# Designing a nanobody against a putative Saccharomonospora transcriptional regulator

The target is a putative transcriptional regulator from Saccharomonospora.

Target sequence: METSQLLKGVLDLAVLAVLRHDDGYGYDVVRRLRQAGLDDVGDASVYGTLRRLYKAGLLTTYVVASEEGPHRKYYGLNELGRERLAGSVKTWRGFAATMERLLGENS

Starting nanobody, numbered sequentially along the chain: QVQLVESGGGLVQPGGSLRLSCAASRSISDILVAGWYRQAPGKERESVASHFIGGDTIYADSVKGRFTISRDNAKNTVYLQMNSLKPEDTAVYYCTTEWFGIRGASWGQGTQVTVSS

This is the structural model for those sequences.
Amino acid sequence: METSQLLKGVLDLAVLAVLRHDDGYGYDVVRRLRQAGLDDVGDASVYGTLRRLYKAGLLTTYVVASEEGPHRKYYGLNELGRERLAGSVKTWRGFAATMERLLGENS
Amino acid sequence: QVQLVESGGGLVQPGGSLRLSCAASRSISDILVAGWYRQAPGKERESVASHFIGGDTIYADSVKGRFTISRDNAKNTVYLQMNSLKPEDTAVYYCTTEWFGIRGASWGQGTQVTVSS
């Protein structure tokens, strides 16, 4: 089973997590996901997730001028986005603990 | 490498219109942003218009209401519709884009627009 199939269930959490400490434009978000070991993440999936989280009121956006190319749109967590991240981390930890019990029973 | 090819420049009278095209060698459905810059002789290159994924646009004050950036994902093409052209719009126009997973911008080679009586 490839990592990308596992990621389909948790991409919202992963994108929130990489924006926790620093805002970023699309390159930054993809880069941070891949540096964390999620090498199979597709650009379209990341954009779809960013758009979904923004529509849900969890992100702010702003435009930064660039001398080297077109202007860039940055994404950051707003207060609701930070709350959603915290809640999602708790949900994930409960799920992960359950999965570890299931996977480790014959160890 | 992503390649961008501009077309549609030319000579036009003041008050006229031109439509510039920027054909990309890669799908533009997942670009972060496409933009048009211009450089007049003896001047610094300046941003003219930007079109973000999701549809938001921004324009230089000097072209607001006269220029419209748009895109056609099926044709992998970004457009700049230029109306009510003025001699001050004379410049080489460059297309530039960034994609989510690719560091840095891609640039076209430019197309000349000349607005003259």

Every structure and every shift in binding described here is a computed prediction, unconfirmed by measurement.

## 1. Isoleucine 58 to serine

The starting design is the first running best, and its Ile58, in CDR2, rests against the target's Val63. With serine here, the predicted association seems to deteriorate. No reliable pose emerges, but small, polar serine probably gives up a useful hydrophobic contact.

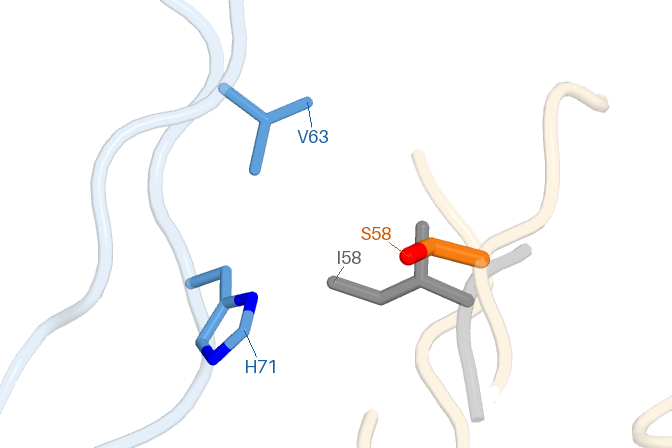
Isoleucine 58 to serine near Val63 and His71, with the old side chain gray, the new one orange and target residues blue. In every panel, a dashed line is a polar contact in that particular model; the description keeps to bonds found in a majority of the models.

## 2. Glycine 35 to serine

The binder's Gly35, in CDR1, only grazes the target's Pro70. Serine is predicted to make the nanobody bind worse. Its placement is uncertain, though even a small side chain may crowd the proline.

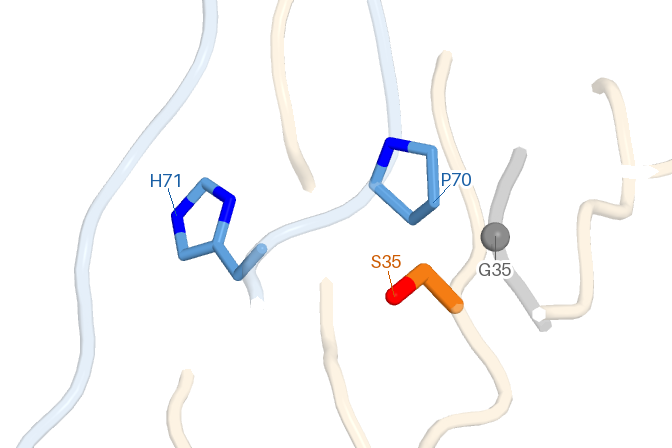
Glycine 35 to serine, with the target's Pro70 and His71.

## 3. Phenylalanine 100 to arginine

Phe100, in the binder's CDR3, nestles among the target's Gly26, Val30, Asp43, Tyr47 and Leu50. The model suggests that arginine leaves affinity far lower than before, and offers no dependable pose. Burying a charge in this largely nonpolar patch is probably costly, even with Asp43 nearby.

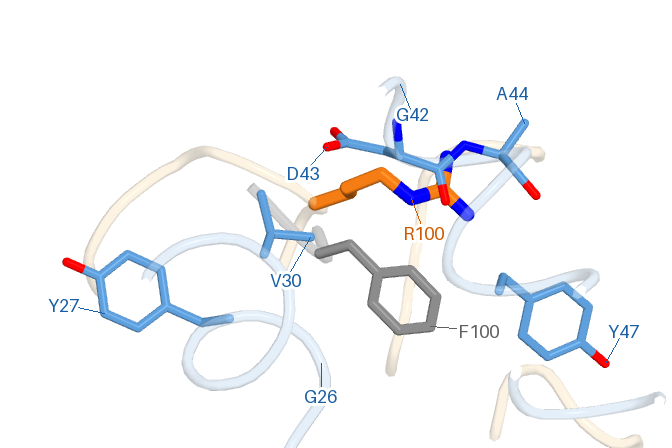
Phenylalanine 100 to arginine, laid onto the earlier pose, near the target's Gly26, Val30, Asp43 and Tyr47.

## 4. Isoleucine 53 to glutamine

The binder's Ile53, in CDR2, leans on the target's Tyr47. Glutamine likely makes a looser binder than the running best, by prediction. The complex is poorly defined; a polar amide may suit the aromatic ring less well than a hydrocarbon does.

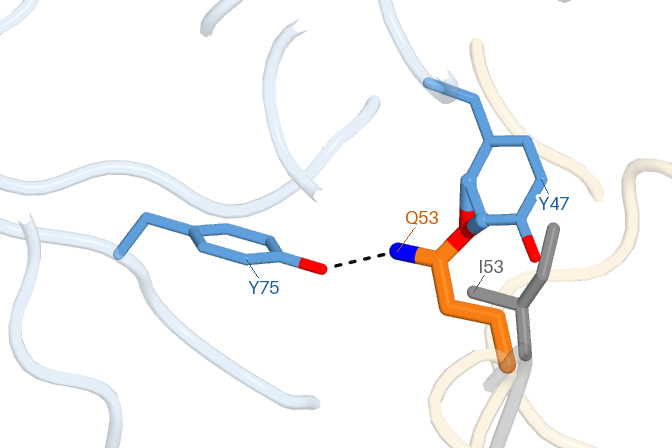
Glutamine replacing isoleucine 53, with the target's Tyr47 and Tyr75.

## 5. Glutamate 98 to valine

Glu98, in the binder's CDR3, touches the target's Pro70 and Arg72 and forms a salt bridge with the arginine. Consider valine here: it is expected to hurt binding. No convincing pose results, plausibly because valine cannot pair with the arginine's charge.

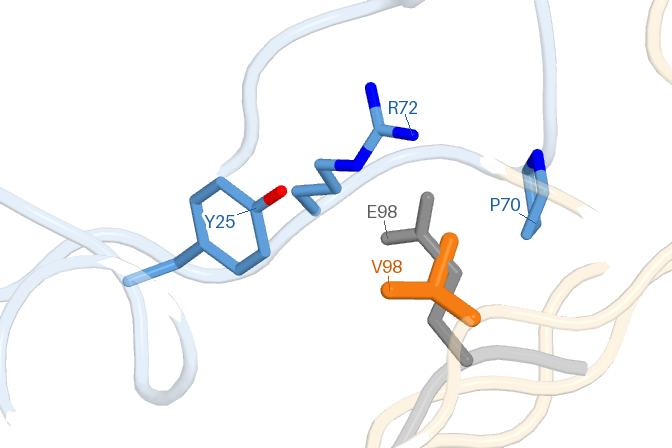
Glutamate 98 to valine beside the target's Tyr25, Pro70 and Arg72.

## 6. Aspartate 56 to histidine

The binder's Asp56, in CDR2, makes a salt bridge with the target's Lys73. Histidine weakens predicted binding and leaves the docking uncertain. Being mostly neutral, it is probably a poor partner for lysine.

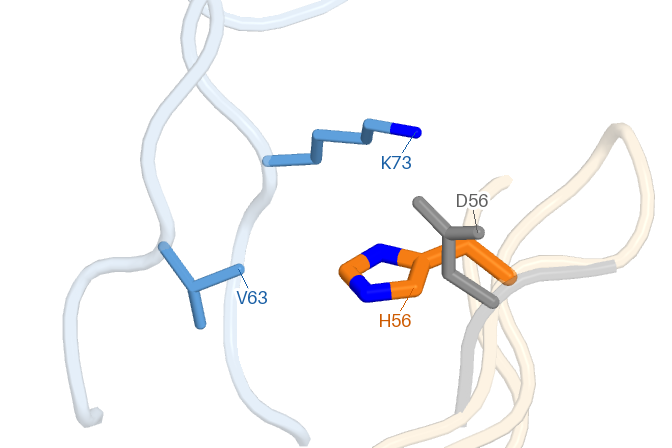
Aspartate 56 to histidine, with the target's Val63 and Lys73.

## 7. Isoleucine 53 to leucine

This round returns to the binder's Ile53 and its contact with the target's Tyr47. With leucine, the modelled association seems to hold. Leucine also lies against Tyr47, so similar size and hydrophobicity apparently suffice here. With no gain, the running best keeps isoleucine.

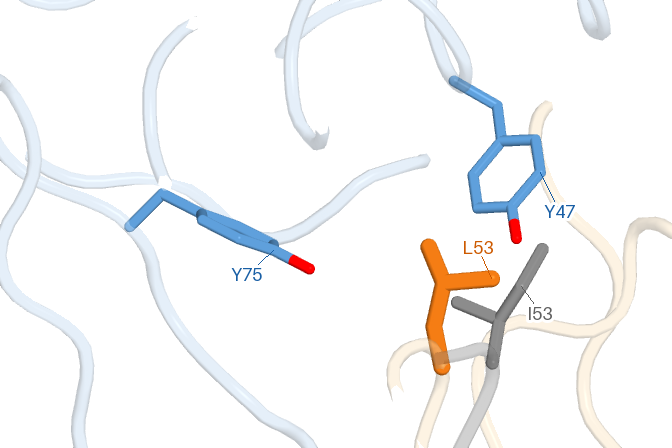
Leucine replacing isoleucine 53, with the target's Tyr47 and Tyr75.

## 8. Threonine 96 to serine

The binder's Thr96, at the base of CDR3, sits against the target's Gly69 and Pro70. Serine makes the nanobody bind worse in the prediction. The pose is unsettled, but the lost methyl group may have helped seat this target loop.

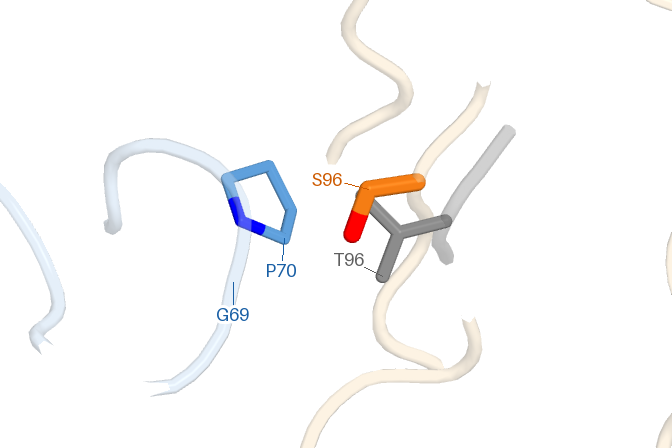
Threonine 96 to serine next to the target's Gly69 and Pro70.

## 9. Glutamate 98 to tryptophan

The binder's Glu98 again starts out beside the target's Pro70 and paired with Arg72. The model suggests that tryptophan leaves affinity much lower, with no trustworthy pose. Like valine it removes the charge, and its bulk probably adds crowding.

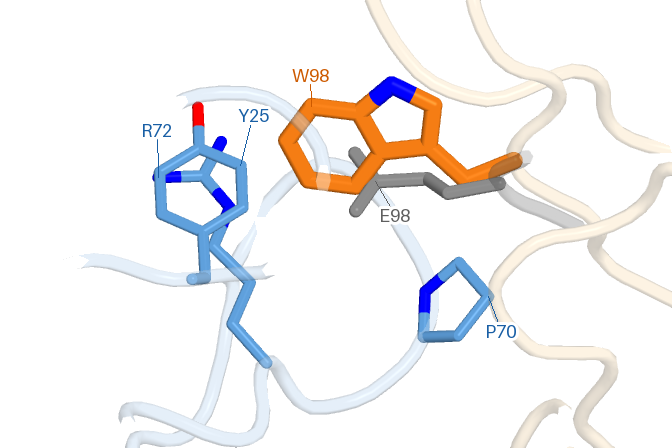
Glutamate 98 to tryptophan, with the target's Tyr25, Pro70 and Arg72.

## 10. Valine 33 to phenylalanine

Val33, in the binder's CDR1, fits against the target's Pro70 and His71. Phenylalanine likely makes a far looser binder, according to the model. No clear arrangement emerges, and the ring may simply be too large for the space.

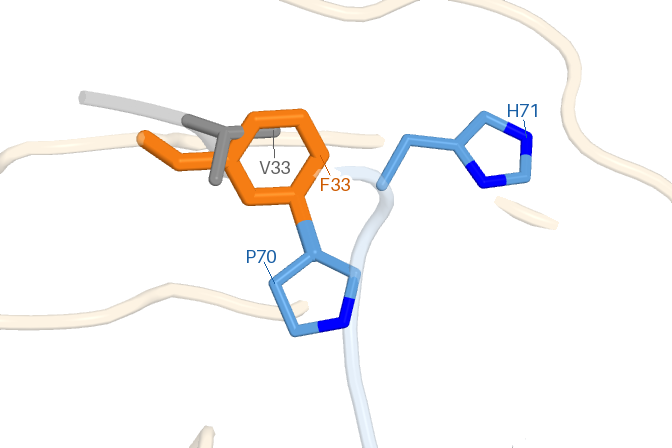
Valine 33 to phenylalanine by the target's Pro70 and His71.

## 11. Arginine 26 to proline

The binder's Arg26, in CDR1, has no lasting contact with the target. Proline here is predicted to hurt binding, and the pose becomes doubtful. Contacts do not explain this, though proline's rigid backbone might distort the loop.

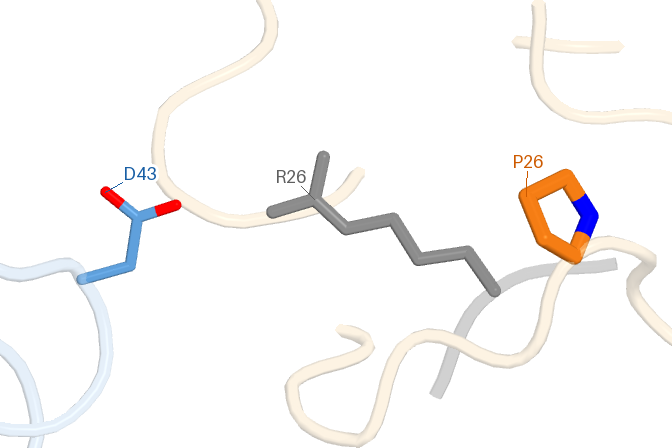
Arginine 26 to proline, laid onto the earlier pose, with the target's Asp43.

## 12. Leucine 32 to isoleucine

Leu32, in the binder's CDR1, meets the target's Tyr25 and Gly26. Isoleucine weakens computed binding, with no firm placement. The two are isomers, so shape is the likely issue: isoleucine branches closer to the backbone.

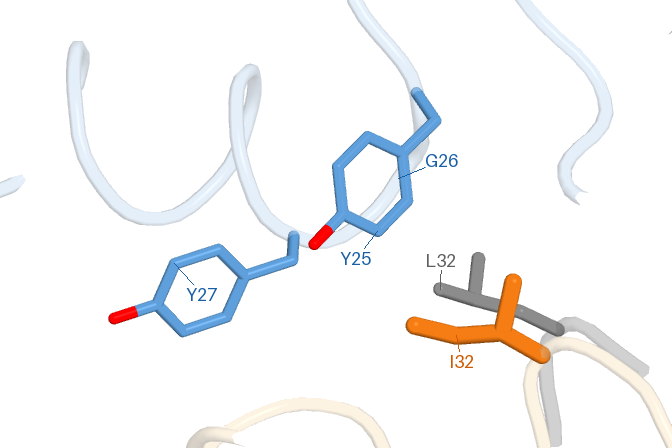
Leucine 32 to isoleucine near the target's Tyr25, Gly26 and Tyr27.

## 13. Glutamate 98 to phenylalanine

This change also replaces the binder's Glu98, neighbor to the target's Pro70 and charge partner of Arg72. With phenylalanine, the predicted association seems to deteriorate sharply. The pose is again unresolved. Valine, tryptophan and phenylalanine together suggest that losing the acid is costly and that aromatic bulk compounds the loss.

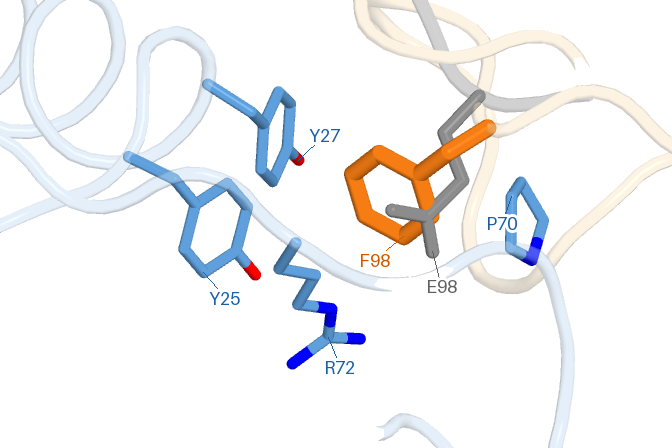
Glutamate 98 to phenylalanine among the target's Tyr25, Tyr27, Pro70 and Arg72.

## 14. Glycine 54 to threonine

The backbone of the binder's Gly54, in CDR2, hydrogen-bonds to the target's Tyr47. Threonine is expected to make the nanobody bind worse. The model cannot place it reliably; a branched side chain may disfavor the backbone shape that this bond needs.

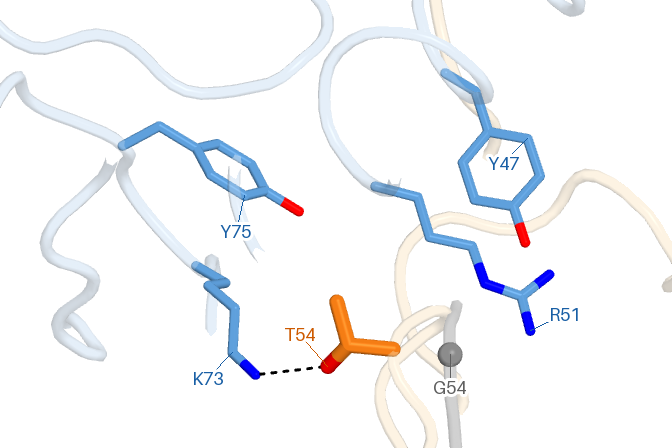
Glycine 54 to threonine, with the target's Tyr47, Arg51, Lys73 and Tyr75.

## 15. Glycine 101 to arginine

Gly101, in the binder's CDR3, just brushes the target's Tyr27, Val30 and Asp43. The model suggests that arginine leaves affinity higher than before. Arg101 lies along the target's Val30 and Asp43, forms a salt bridge with Asp43 and hydrogen-bonds to the backbone of Val41. These gains apparently outweigh repulsion from the target's nearby Arg34. This design becomes the running best.

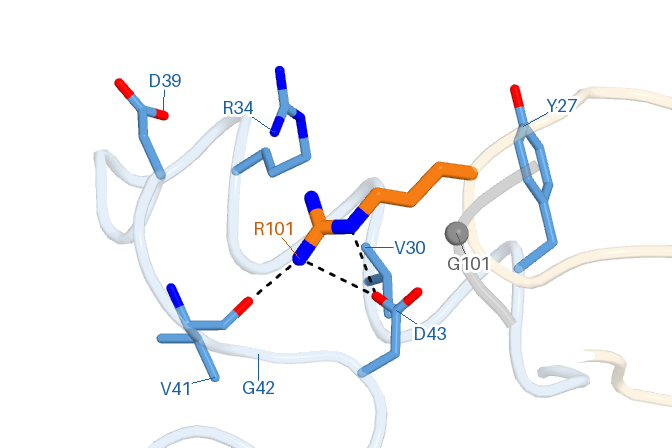
Glycine 101 to arginine near the target's Val30, Arg34, Val41 and Asp43.

## 16. Isoleucine 53 to leucine

In the running best, which now carries Arg101, the binder's Ile53 still touches the target's Tyr47. Leucine likely makes a looser binder this time, as modelled. It keeps the Tyr47 contact, so contacts do not explain the difference from round 7. A change that is neutral in one design need not be neutral in another, and isoleucine stays.

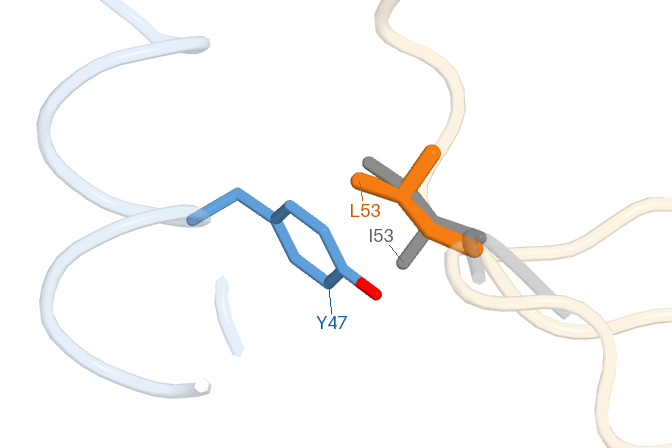
Isoleucine 53 to leucine against the target's Tyr47.

## 17. Phenylalanine 52 to aspartate

The binder's Phe52, in CDR2, spreads across the target's Val63, His71, Arg72 and Lys73. Now consider aspartate: it helps predicted binding. The nanobody shifts its pose, and Asp52 touches and hydrogen-bonds to the target's Tyr47.

The binder's Ser47 now rests on the target's His71, Ser50 hydrogen-bonds to that histidine's backbone, and Ile53 reaches the target's Tyr27. The binder's Leu32 leaves the target's Tyr25 and Gly26, while its Asp30 escapes the like charge of the target's Asp43. The gain probably reflects this whole rearrangement, perhaps permitted by removing the ring. The running best now carries Asp52 and Arg101.

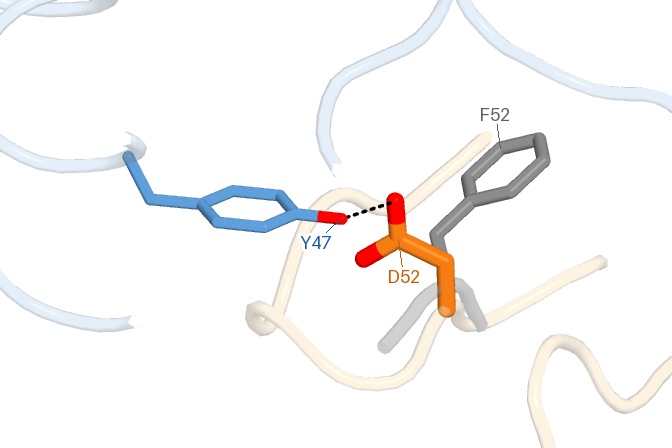
Phenylalanine 52 to aspartate, with the old binder laid onto the new pose, beside the target's Tyr47.

## 18. Phenylalanine 100 to leucine

In the shifted pose, the binder's Phe100 lies against the target's Tyr27. Leucine strengthens predicted binding. It keeps that contact, and the binder's Leu32 regains the target's Tyr25. Unlike arginine in round 3, leucine is nonpolar, and its smaller size may let the neighboring loop settle closer. The change is kept.

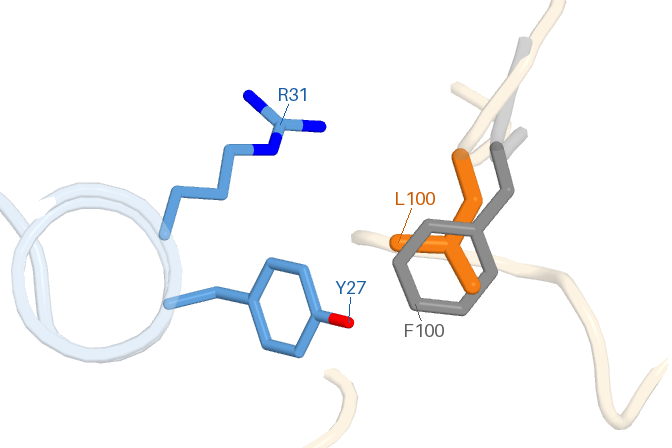
Phenylalanine 100 to leucine, with the target's Tyr27 and Arg31.

## The best design and what the target wants

The overall best combines glycine 101 to arginine, phenylalanine 52 to aspartate and phenylalanine 100 to leucine. It is predicted to bind far better than the start, with moderate confidence in its interface.

Final sequence: QVQLVESGGGLVQPGGSLRLSCAASRSISDILVAGWYRQAPGKERESVASHDIGGDTIYADSVKGRFTISRDNAKNTVYLQMNSLKPEDTAVYYCTTEWLRIRGASWGQGTQVTVSS

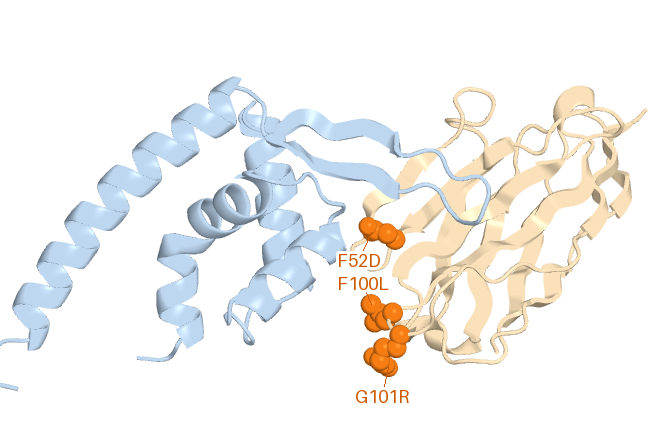
The final complex, with the target pale blue, the binder pale orange and side chains that differ from the start as orange spheres.

The predictions favor a close fit around the target's loop from Ser66 to His71. The binder's Val33 and Thr96 cradle Pro70, while its Tyr37, Ser50 and Trp107 hydrogen-bond to the loop's backbone. Medium-sized hydrophobic side chains suit the surfaces on either side: the binder's Leu32, Ile53 and Leu100 gather on the target's Tyr27, and Ile58 covers Val63 and its neighbors.

They also favor well-placed acids. The binder's Glu98 pairs with the target's Arg72, Asp56 now pairs with Arg51, and Asp52 hydrogen-bonds to Tyr47. Arginine is favored at binder position 101, although its contacts from round 15 do not persist in the final model.

On the binder, the predictions argue against removing the acids at 56 and 98, adding aromatic bulk at 33 or 98, replacing glycine at 35 or 54, putting proline at 26, or using polar side chains at 53, 58 or 100. Even conservative changes at 32 and 96 fare worse. Most of these lessons come from the starting pose, so they are less certain for the final one.